# Supplementary Note: Substitutions in a two-helix minibinder against an anti-sigma factor antagonist

The target is an anti-sigma factor antagonist from Lentzea; the sequence shown may be one domain of it.

Target sequence: MRMSEHVPDVPDSVTATEVDGVPVVRVTGEVDEHTVEPIRSALTAQFDRHSPAIVLDLCATTFFGSTGLSVLVESQQRAENQDVVFAVVAPQRAVLRPMAVTGVDRVVHVHQTLPDALAAVRIQLVS

Starting binder sequence: MFYRRRRRERRRSARYRRIARELAQIVKEKIEELLGDGTIDEDDRRLVETLKEFLKILKKLRNR

In silico complex, binder last:
């Protein structure tokens, strides 16, 4: 039995890539006050480059707390201010339930899959 | 022009504050519903804590 031991940090990651010319910020693991700043930084980097669209992919996110909800609302506001199309991918209850009970799912556009989000983004960009 | 840009920004800021107010009302009602049921499981307890934290954020966004 371990008596006293440093518990390793849960592996979390934020990556930014492009899929079909659209920036995609992908989050793996928990989104809470301890993990949110790399996410905020990655999104800010895309907004600072004035990308015409940004997708936040949360499909591998395992927990989504109040700071995650705050990032969604903040990001949507910034997107509107910069005329950027912002979309979210989240098929799982861990993200969808907090969004639904707070009404945040009425503020941001959430999609079940990355292909769905990309298709919606492309349609909005040509309008 | 500067005036056209400022008017657009003010309208978007007003819309954003209205959204924050509407979300805050939704969150308050959900907290009351969960706590008023009289039976709350661990998942609902964790959700209530998330909602309370988010409500604090929304109140800051709502107030100017």
């Amino acid at each position: 039995m371990r008596m006293s031991e440093h518990v390793p940090d849960v592996p979390d990651s934020v990556t930014a890539t492009e899929v079909d010319g659209v920036p995609v910020v992908r989050v793996t693991g928990e989104v809470d006050e301890h993990t949110v700043e790399p996410i905020r930084s990655a999104l800010t980097a895309q907004f600072d480059r004035h990308s015409p669209a940004i997708v936040l992919d949360l499909c591998a996110t395992t927990f989504f707390g109040s700071t995650g909800l705050s990032v969604l609302v903040e990001s949507q506001q910034r997107a509107e201010n910069q005329d950027v199309v912002f979309a979210v991918v989240a098929p799982q209850r861990a993200v969808l339930r907090p969004m639904a009970v707070t009404g945040v799912d009425r503020v941001v556009h959430v999609h079940q899959t990355l292909p769905d989000a990309l298709a919606a983004v492309r349609i909005q960009l040509v309008s | 022009m500067f005036y056209r840009r400022r008017r657009r920004e003010r309208r978007r800021s007003a819309r954003y504050r209205r959204i924050a107010r509407e979300l805050a009302q939704i969150v308050k009602e959900k907290i009351e519903e969960l706590l008023g049921d009289g039976t709350i499981d661990e998942d609902d307890r964790r959700l209530v804590e998330t909602l309370k934290e988010f409500l604090k954020i929304l109140k800051k966004l709502r107030n100017r």

All structures and all effects described here come from computation, and none has been measured by experiment.

## 1. Alanine in place of Lys30

For the mutant with alanine in place of Lys30, predicted target affinity versus the reference, here the starting design, is much higher. Position 30 lies on the binder's first helix. Lys30 rests against target Val101, whereas Ala30 only grazes it. Meanwhile, binder Leu47, on the second helix, gains contacts with target Arg97 and Pro98. A likely reason is that a small, uncharged side chain suits the nonpolar surface of Val101 better than a long, charged one. Alanine at position 30 is carried into the reference.

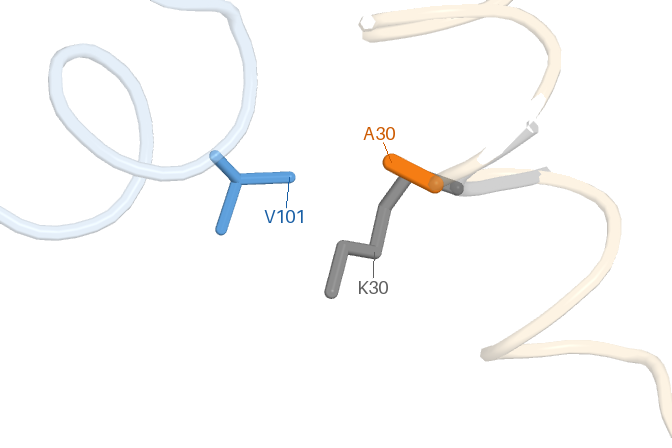
Close-up of alanine in place of Lys30, with the old side chain in gray, the new one in orange and target Val101 in blue. The close-ups each come from a single predicted structure, whose polar contacts are dashed; the description keeps to bonds found in a majority of the models.

## 2. Tyrosine in place of Ile19 and valine in place of Leu61

With tyrosine in place of Ile19 and valine in place of Leu61, the binder appears in the model to underperform the reference by a wide margin. Ile19, on the first helix, only brushes target Val107. Tyr19 sits firmly against Val107 and adds a hydrogen bond to target Glu80. Position 61, on the second helix, has no lasting contact with the target before or after the change. The contacts therefore do not explain the predicted loss, and the pair does not show which substitution is responsible. The reference is unchanged.

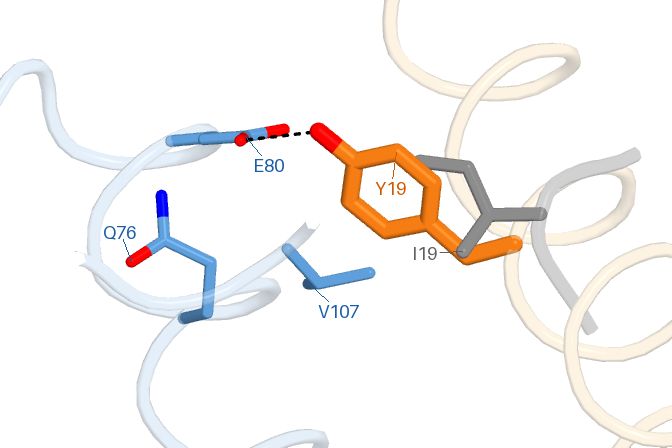
Close-up of tyrosine in place of Ile19, with target Gln76, Glu80 and Val107.

## 3. Leucine in place of Phe2

Bearing leucine in place of Phe2, the binder is predicted to bind the target with essentially unchanged strength. Position 2 is at the start of the first helix, and neither phenylalanine nor leucine makes a lasting contact with the target there. Elsewhere, binder Arg12 gains a hydrogen bond to the backbone of target Asn81. The neutral prediction probably reflects the distance of this site from the target. The substitution is not carried forward.

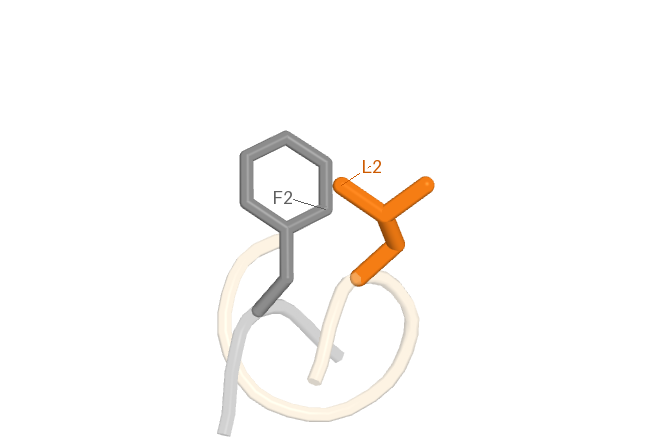
Close-up of leucine in place of Phe2, with the old binder laid onto the new pose; no target residue is close enough to be drawn.

## 4. Leucine in place of Phe2 and aspartate in place of Glu53

Note: leucine in place of Phe2, together with aspartate in place of Glu53, is expected to strengthen the complex with the target. Position 2 again has no lasting target contact. Glu53, on the second helix, forms a hydrogen bond to target Ser66, but the shorter Asp53 only skims that residue. The contacts thus show a loss where the prediction shows a gain, and they leave the result unexplained. Since leucine at position 2 is close to neutral by itself, aspartate at position 53 probably matters more, alone or through the combination. Both substitutions enter the reference.

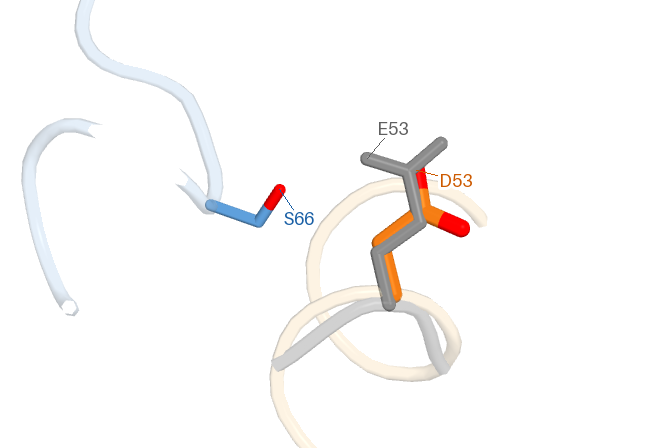
Close-up of aspartate in place of Glu53, with target Ser66.

## 5. Histidine in place of Tyr16 and threonine in place of Val27

Change: histidine in place of Tyr16 and threonine in place of Val27. Predicted effect on the binder's hold on the target: tighter. Both positions are on the first helix. Tyr16 rests against target Val73 and Gln77; His16 keeps the contact with Gln77, gives up Val73 and gains a hydrogen bond to target Glu80. Val27 lies against target Thr102, while Thr27 touches Val101 and Thr102 only lightly. Nearby, binder Leu23 gains a contact with target Val104, and Ala30 settles against Val101. The polar histidine plausibly suits a site beside an acidic glutamate, but the two substitutions are not separated, so neither can be credited alone. Both join the reference.

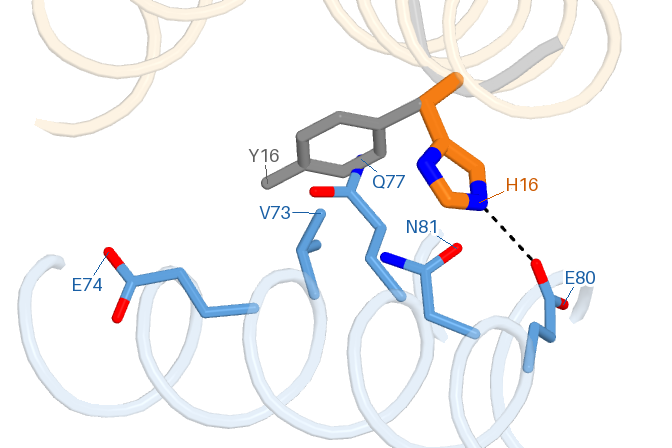
Close-up of histidine in place of Tyr16, with target Val73, Glu74, Gln77, Glu80 and Asn81.

## 6. Alanine in place of Leu23 and isoleucine in place of Ala30

Now, when it comes to alanine in place of Leu23 and isoleucine in place of Ala30, predicted binding to the target gets much worse. In the reference, Leu23 on the first helix lies against target Gly103, Val104 and Val107, and Ala30, further along the same helix, meets Val101. For this mutant the model does not settle on a dependable placement of the binder, so the new contacts cannot be read. Reduced nonpolar surface at position 23 and extra bulk at position 30 are both possible causes, and the pair does not separate them. The reference stands.

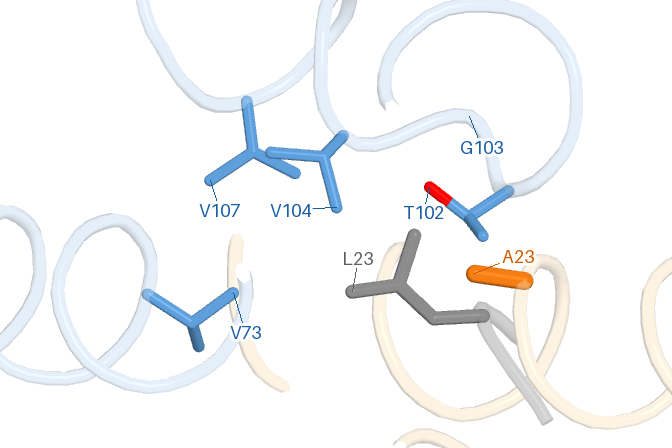
Close-up of alanine in place of Leu23, with target Val73, Thr102, Gly103, Val104 and Val107.

## 7. Alanine in place of Leu23 and glutamate in place of Arg46

For the mutant with alanine in place of Leu23 and glutamate in place of Arg46, predicted target affinity versus the reference is much lower. Leu23 loses its broad contact with target Gly103, Val104 and Val107, and Ala23 merely grazes Thr102. On the second helix, Arg46 lies against target Phe63, while Glu46 hardly reaches it. Binder Ile19 gains a contact with Val107, evidently without making up the difference. The loss of contact at both sites fits the weaker prediction, though their shares remain unknown. Neither substitution is kept.

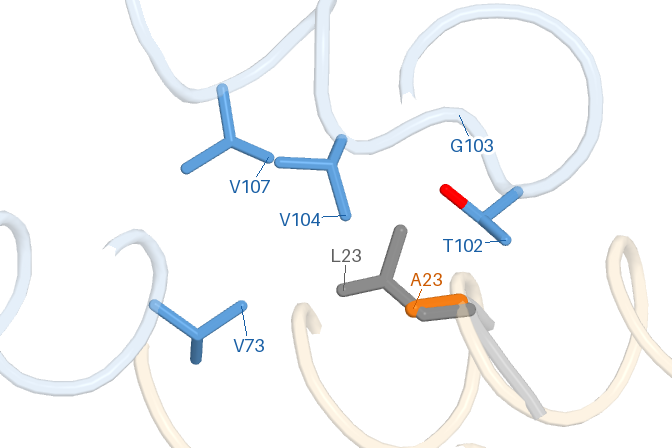
Close-up of alanine in place of Leu23, with target Val73, Thr102, Gly103, Val104 and Val107.

## 8. Asparagine in place of Leu23 and glutamine in place of Leu47

With asparagine in place of Leu23 and glutamine in place of Leu47, the binder appears in the model to fall far short of the reference. Asn23 stays near target Thr102, Gly103, Val104 and Val107 but touches them only lightly. Leu47, on the second helix, rests against target Arg97, Pro98 and Val101; Gln47 skims Arg97 and Val101. Binder Ala30 also loses its contact with Val101. Two polar side chains in place of two nonpolar ones probably fit this largely nonpolar surface poorly, but the mutant does not divide the effect between them. The reference is unchanged.

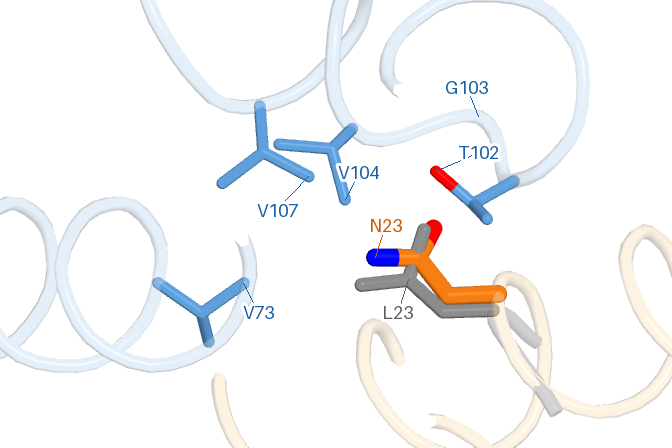
Close-up of asparagine in place of Leu23, with target Val73, Thr102, Gly103, Val104 and Val107.

## 9. Arginine in place of Ala30 and asparagine in place of Leu47

Bearing arginine in place of Ala30 and asparagine in place of Leu47, the binder is predicted to bind the target much less strongly. Arg30 still rests against target Val101, but its positive charge comes close to that of target Arg106. Asn47 retains only a light touch on Arg97. Other contacts disappear too: the salt bridge from binder Asp44 to target Arg97, and those of binder Arg46 with Phe63 and Thr50 with Ser66. Charge repulsion at position 30 and lost nonpolar contact at position 47 may both contribute. The substitutions are set aside.

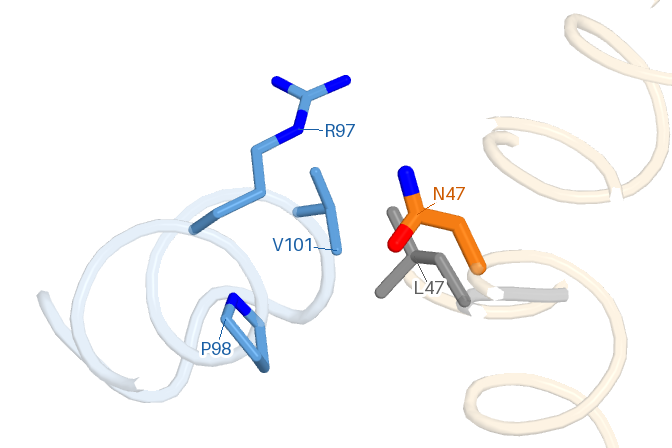
Close-up of asparagine in place of Leu47, with target Arg97, Pro98 and Val101.

## 10. Leucine in place of Arg8 and glutamate in place of Arg12

Note: leucine in place of Arg8, together with glutamate in place of Arg12, is expected to leave the complex with the target about as it was. Both positions are on the first helix. Position 8 makes no lasting target contact with either residue. Arg12 forms hydrogen bonds to the backbone of target Glu80 and Asn81, rests against Asn81 and makes a salt bridge with Asp83; Glu12 only brushes Asn81. The contacts do not explain why so visible a loss leaves the prediction almost level. The reference stays as it is.

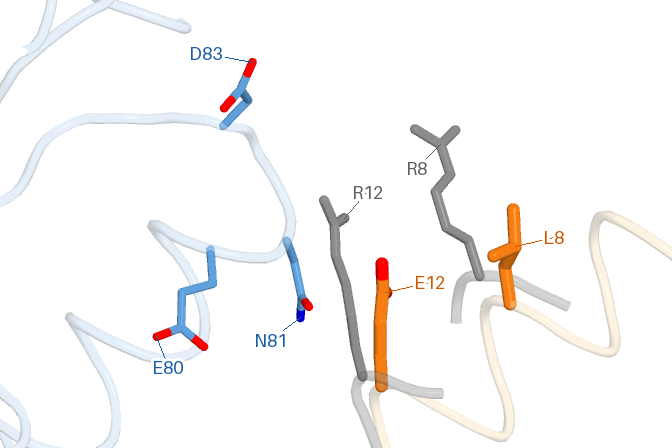
Close-up of glutamate in place of Arg12 and leucine in place of Arg8, with target Glu80, Asn81 and Asp83.

## 11. Tryptophan in place of Asp43 and tyrosine in place of Asp44

Change: tryptophan in place of Asp43 and tyrosine in place of Asp44. Predicted effect on the binder's hold on the target: much looser. These neighbors are on the second helix. Asp43 only grazes target Arg97, whereas Trp43 lies against Arg93, Ala94 and Arg97. Asp44 gives up its salt bridge with Arg97, and Tyr44 forms a hydrogen bond to Arg93 instead. Binder Thr27 gains contact with Thr102, but Leu47 loses Arg97 and Val101. The new aromatic contacts probably cost more than they bring, since they replace acidic residues near target arginines and accompany the loss of Leu47's contacts. The pair is not adopted.

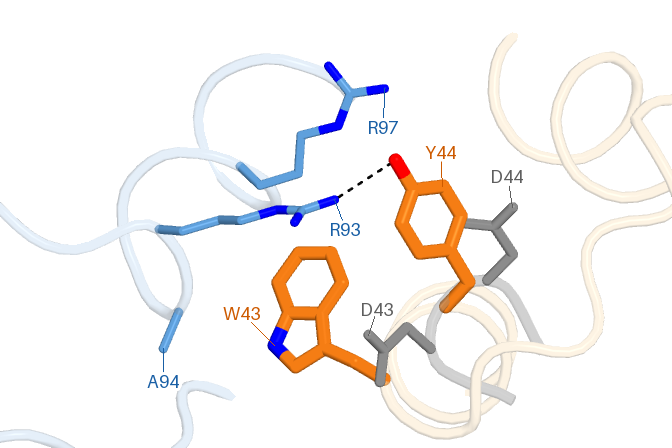
Close-up of tryptophan in place of Asp43 and tyrosine in place of Asp44, with target Arg93, Ala94 and Arg97.

## 12. Glutamate in place of Arg12 and isoleucine in place of Thr50

Now, when it comes to glutamate in place of Arg12 and isoleucine in place of Thr50, predicted binding to the target stays roughly where it was. Glu12 keeps its contact with target Asn81 but loses the hydrogen bonds and the salt bridge. Binder Arg8 takes up a salt bridge with target Asp83, which may partly compensate. On the second helix, Thr50 touches target Gly65 and Ser66, and the larger, nonpolar Ile50 adds Phe63. That extra contact brings no clear predicted gain. The reference is retained.

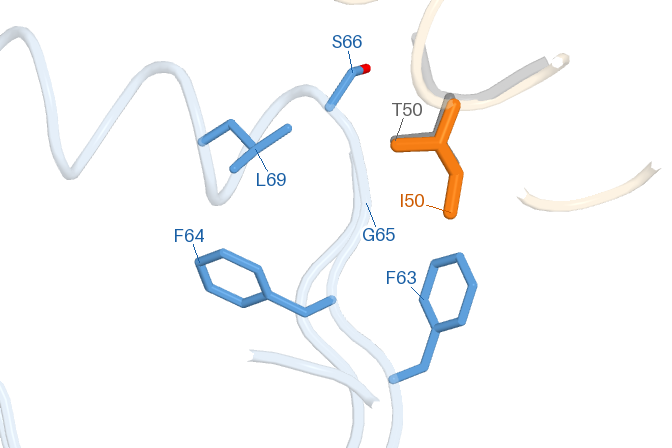
Close-up of isoleucine in place of Thr50, with target Phe63, Phe64, Gly65, Ser66 and Leu69.

## 13. Glutamate in place of Arg12

For the mutant with glutamate in place of Arg12, predicted target affinity versus the reference is similar. Glu12 touches target Glu80 and Asn81 only lightly, and the hydrogen bonds and salt bridge of Arg12 are gone. Taken alone, then, this charge reversal is nearly neutral in the predictions. One possible reading is that a polar, charged site of this kind contributes little net strength, although the contacts themselves do not show why. The substitution is not carried forward.

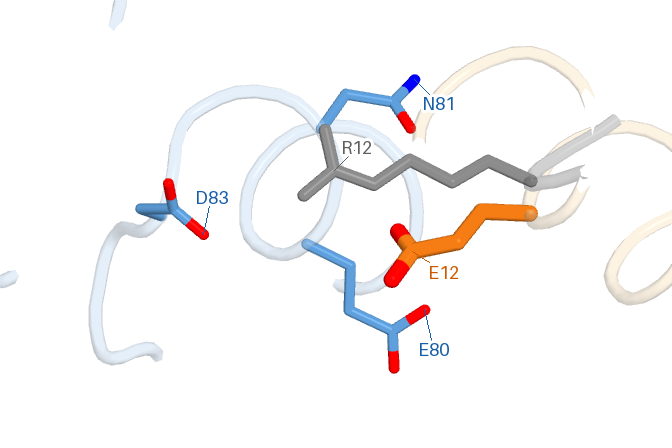
Close-up of glutamate in place of Arg12, with target Glu80, Asn81 and Asp83.

## 14. Glutamate in place of Asp53 and methionine in place of Phe54

With glutamate in place of Asp53 and methionine in place of Phe54, the binder appears in the model to underperform the reference. Both positions are on the second helix. Asp53 and Glu53 alike only skim target Ser66. Phe54 rests against target Leu69, Thr102 and Val104, while Met54 keeps Leu69 alone; binder Leu23 also loses Val104. The lost contacts around position 54 offer a plausible reason, but the return to glutamate at position 53 may contribute as well. The reference is unchanged.

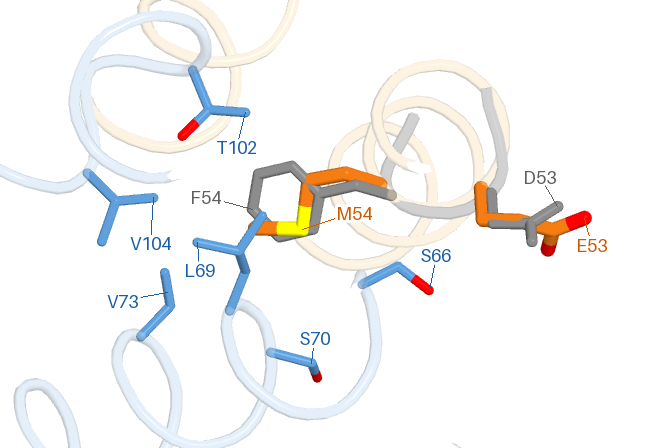
Close-up of methionine in place of Phe54 and glutamate in place of Asp53, with target Ser66, Leu69, Ser70, Val73, Thr102 and Val104.

## 15. Tyrosine in place of Leu23 and tyrosine in place of Ala30

Bearing tyrosine in place of both Leu23 and Ala30, the binder is predicted to bind the target far less strongly. In the reference these first-helix residues meet target Gly103, Val104 and Val107, and target Val101, respectively. The model gives no trustworthy placement for the mutant, so its contacts cannot be interpreted. Two bulky aromatic rings may simply be too large for these sites, though the pair does not show which matters more. Neither substitution is kept.

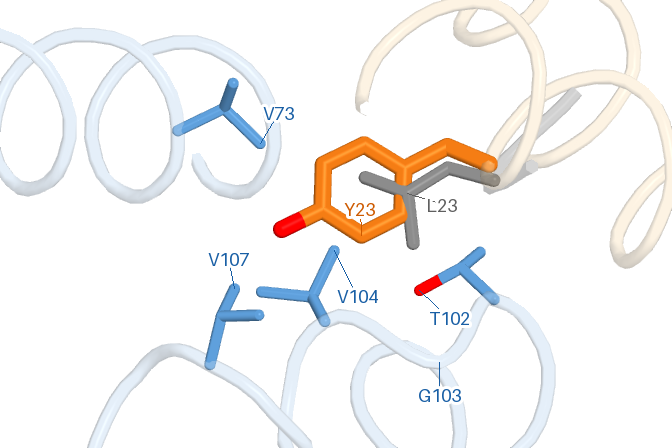
Close-up of tyrosine in place of Leu23, with target Val73, Thr102, Gly103, Val104 and Val107.

## 16. Glutamine in place of Leu47

Note: glutamine in place of Leu47 is expected to weaken the complex with the target. Leu47 rests against target Arg97, Pro98 and Val101. Gln47 gains a hydrogen bond to Arg97 but gives up its contacts with Pro98 and Val101. The likely reason is that a polar side chain is a poorer match for the nonpolar part of this site, and one hydrogen bond does not make up for it. Leucine remains in the reference.

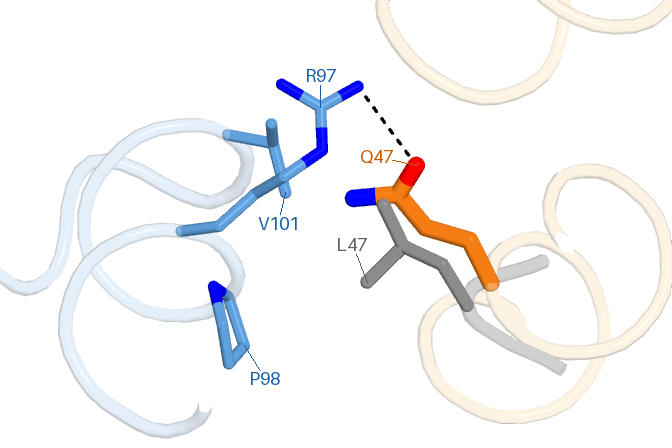
Close-up of glutamine in place of Leu47, with target Arg97, Pro98 and Val101.

## 17. Asparagine in place of Leu23

Change: asparagine in place of Leu23. Predicted effect on the binder's hold on the target: neither clearly tighter nor looser. Asn23 loses the nonpolar contacts with target Gly103, Val104 and Val107 but forms hydrogen bonds to the backbone of Thr102 and Gly103. This exchange plausibly balances out. It also suggests that the severe loss predicted for asparagine here with glutamine at position 47 is not due to position 23 alone. The reference keeps leucine.

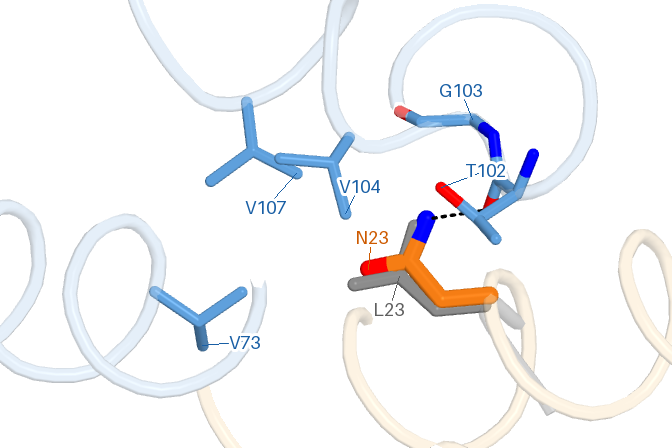
Close-up of asparagine in place of Leu23, with target Val73, Thr102, Gly103, Val104 and Val107.

## 18. Serine in place of Met1

Now, when it comes to serine in place of Met1, predicted binding to the target stays about where it was. Position 1 is in the loop ahead of the first helix, and neither residue makes a lasting contact with the target. The neutral result is what such a remote site would suggest. The substitution is not adopted.

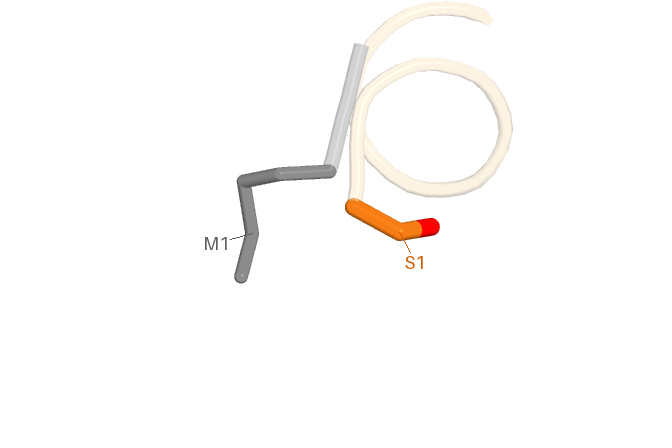
Close-up of serine in place of Met1; no target residue is close enough to be drawn.

## 19. Glutamate in place of Arg12 and glutamine in place of Leu47

For the mutant with glutamate in place of Arg12 and glutamine in place of Leu47, predicted target affinity versus the reference is lower. Glu12 now lies near target Glu80, which carries the same charge, while binder Arg8 gains a salt bridge with target Asp83. Gln47 rests against Arg97 and forms a hydrogen bond to it, but Pro98 and Val101 are lost. Because glutamate at position 12 is nearly neutral alone and glutamine at position 47 is unfavorable alone, the latter probably accounts for most of the loss. The reference stands.

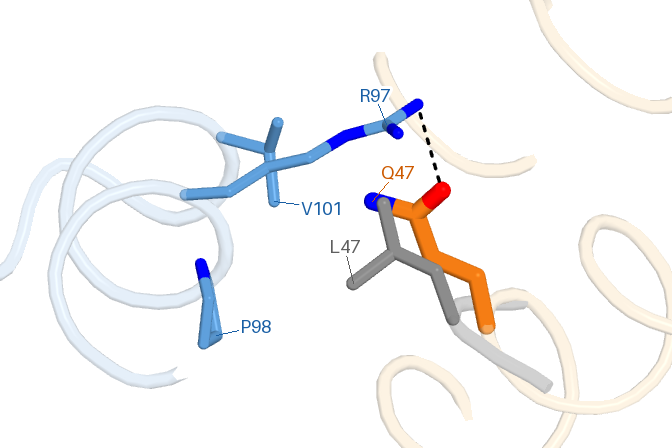
Close-up of glutamine in place of Leu47, with target Arg97, Pro98 and Val101.

## The resulting design

The best design overall is the reference set by the fifth mutant. It carries leucine at position 2, histidine at 16, threonine at 27, alanine at 30 and aspartate at 53, and it is predicted to bind far more strongly than the starting design.

Final binder sequence: MLYRRRRRERRRSARHRRIARELAQITKEAIEELLGDGTIDEDDRRLVETLKDFLKILKKLRNR

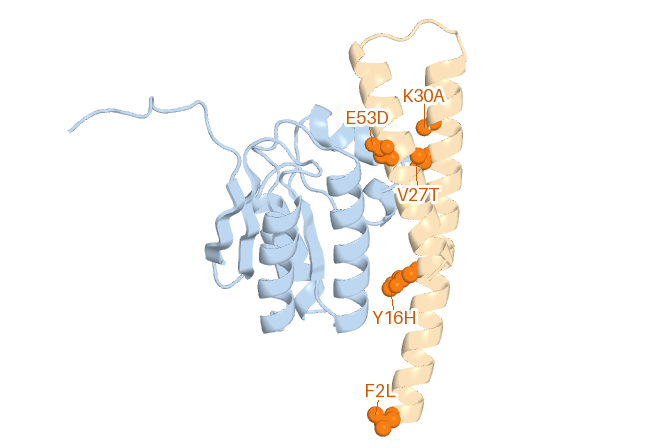
The whole final complex, with the target in pale blue, the binder in pale orange and the side chains that differ from the start as orange spheres.

## What this target wants from a binder

The predictions favor a nonpolar center facing target Pro98, Val101, Thr102, Gly103 and Val104. Binder position 47 is the clearest case: leucine is favored, and glutamine is unfavorable even alone. Position 30 favors a small side chain. Alanine clearly improves on lysine, while isoleucine, arginine and tyrosine appear only in poorly predicted pairs. Phenylalanine at position 54 seems worth keeping for its broad contact, though methionine was tried only alongside a second change.

Position 23 is more forgiving than its contacts suggest. Leucine fits, and asparagine alone is about as good, but alanine and tyrosine occur only in pairs that fare badly. Combining polar residues at positions 23 and 47 is best avoided.

Around this center, charge and polarity matter, with less certainty. Acidic residues at positions 43 and 44 suit the target's arginines better than a pair of large aromatics. Histidine at position 16, near target Glu80, belongs to a favorable pair with threonine at 27, and aspartate at position 53 probably helps. Arginine at position 12 makes many contacts, yet glutamate is predicted to do nearly as well, so a long list of contacts is not proof of importance. Positions 1 and 2 lie away from the target and tolerate the changes tried there.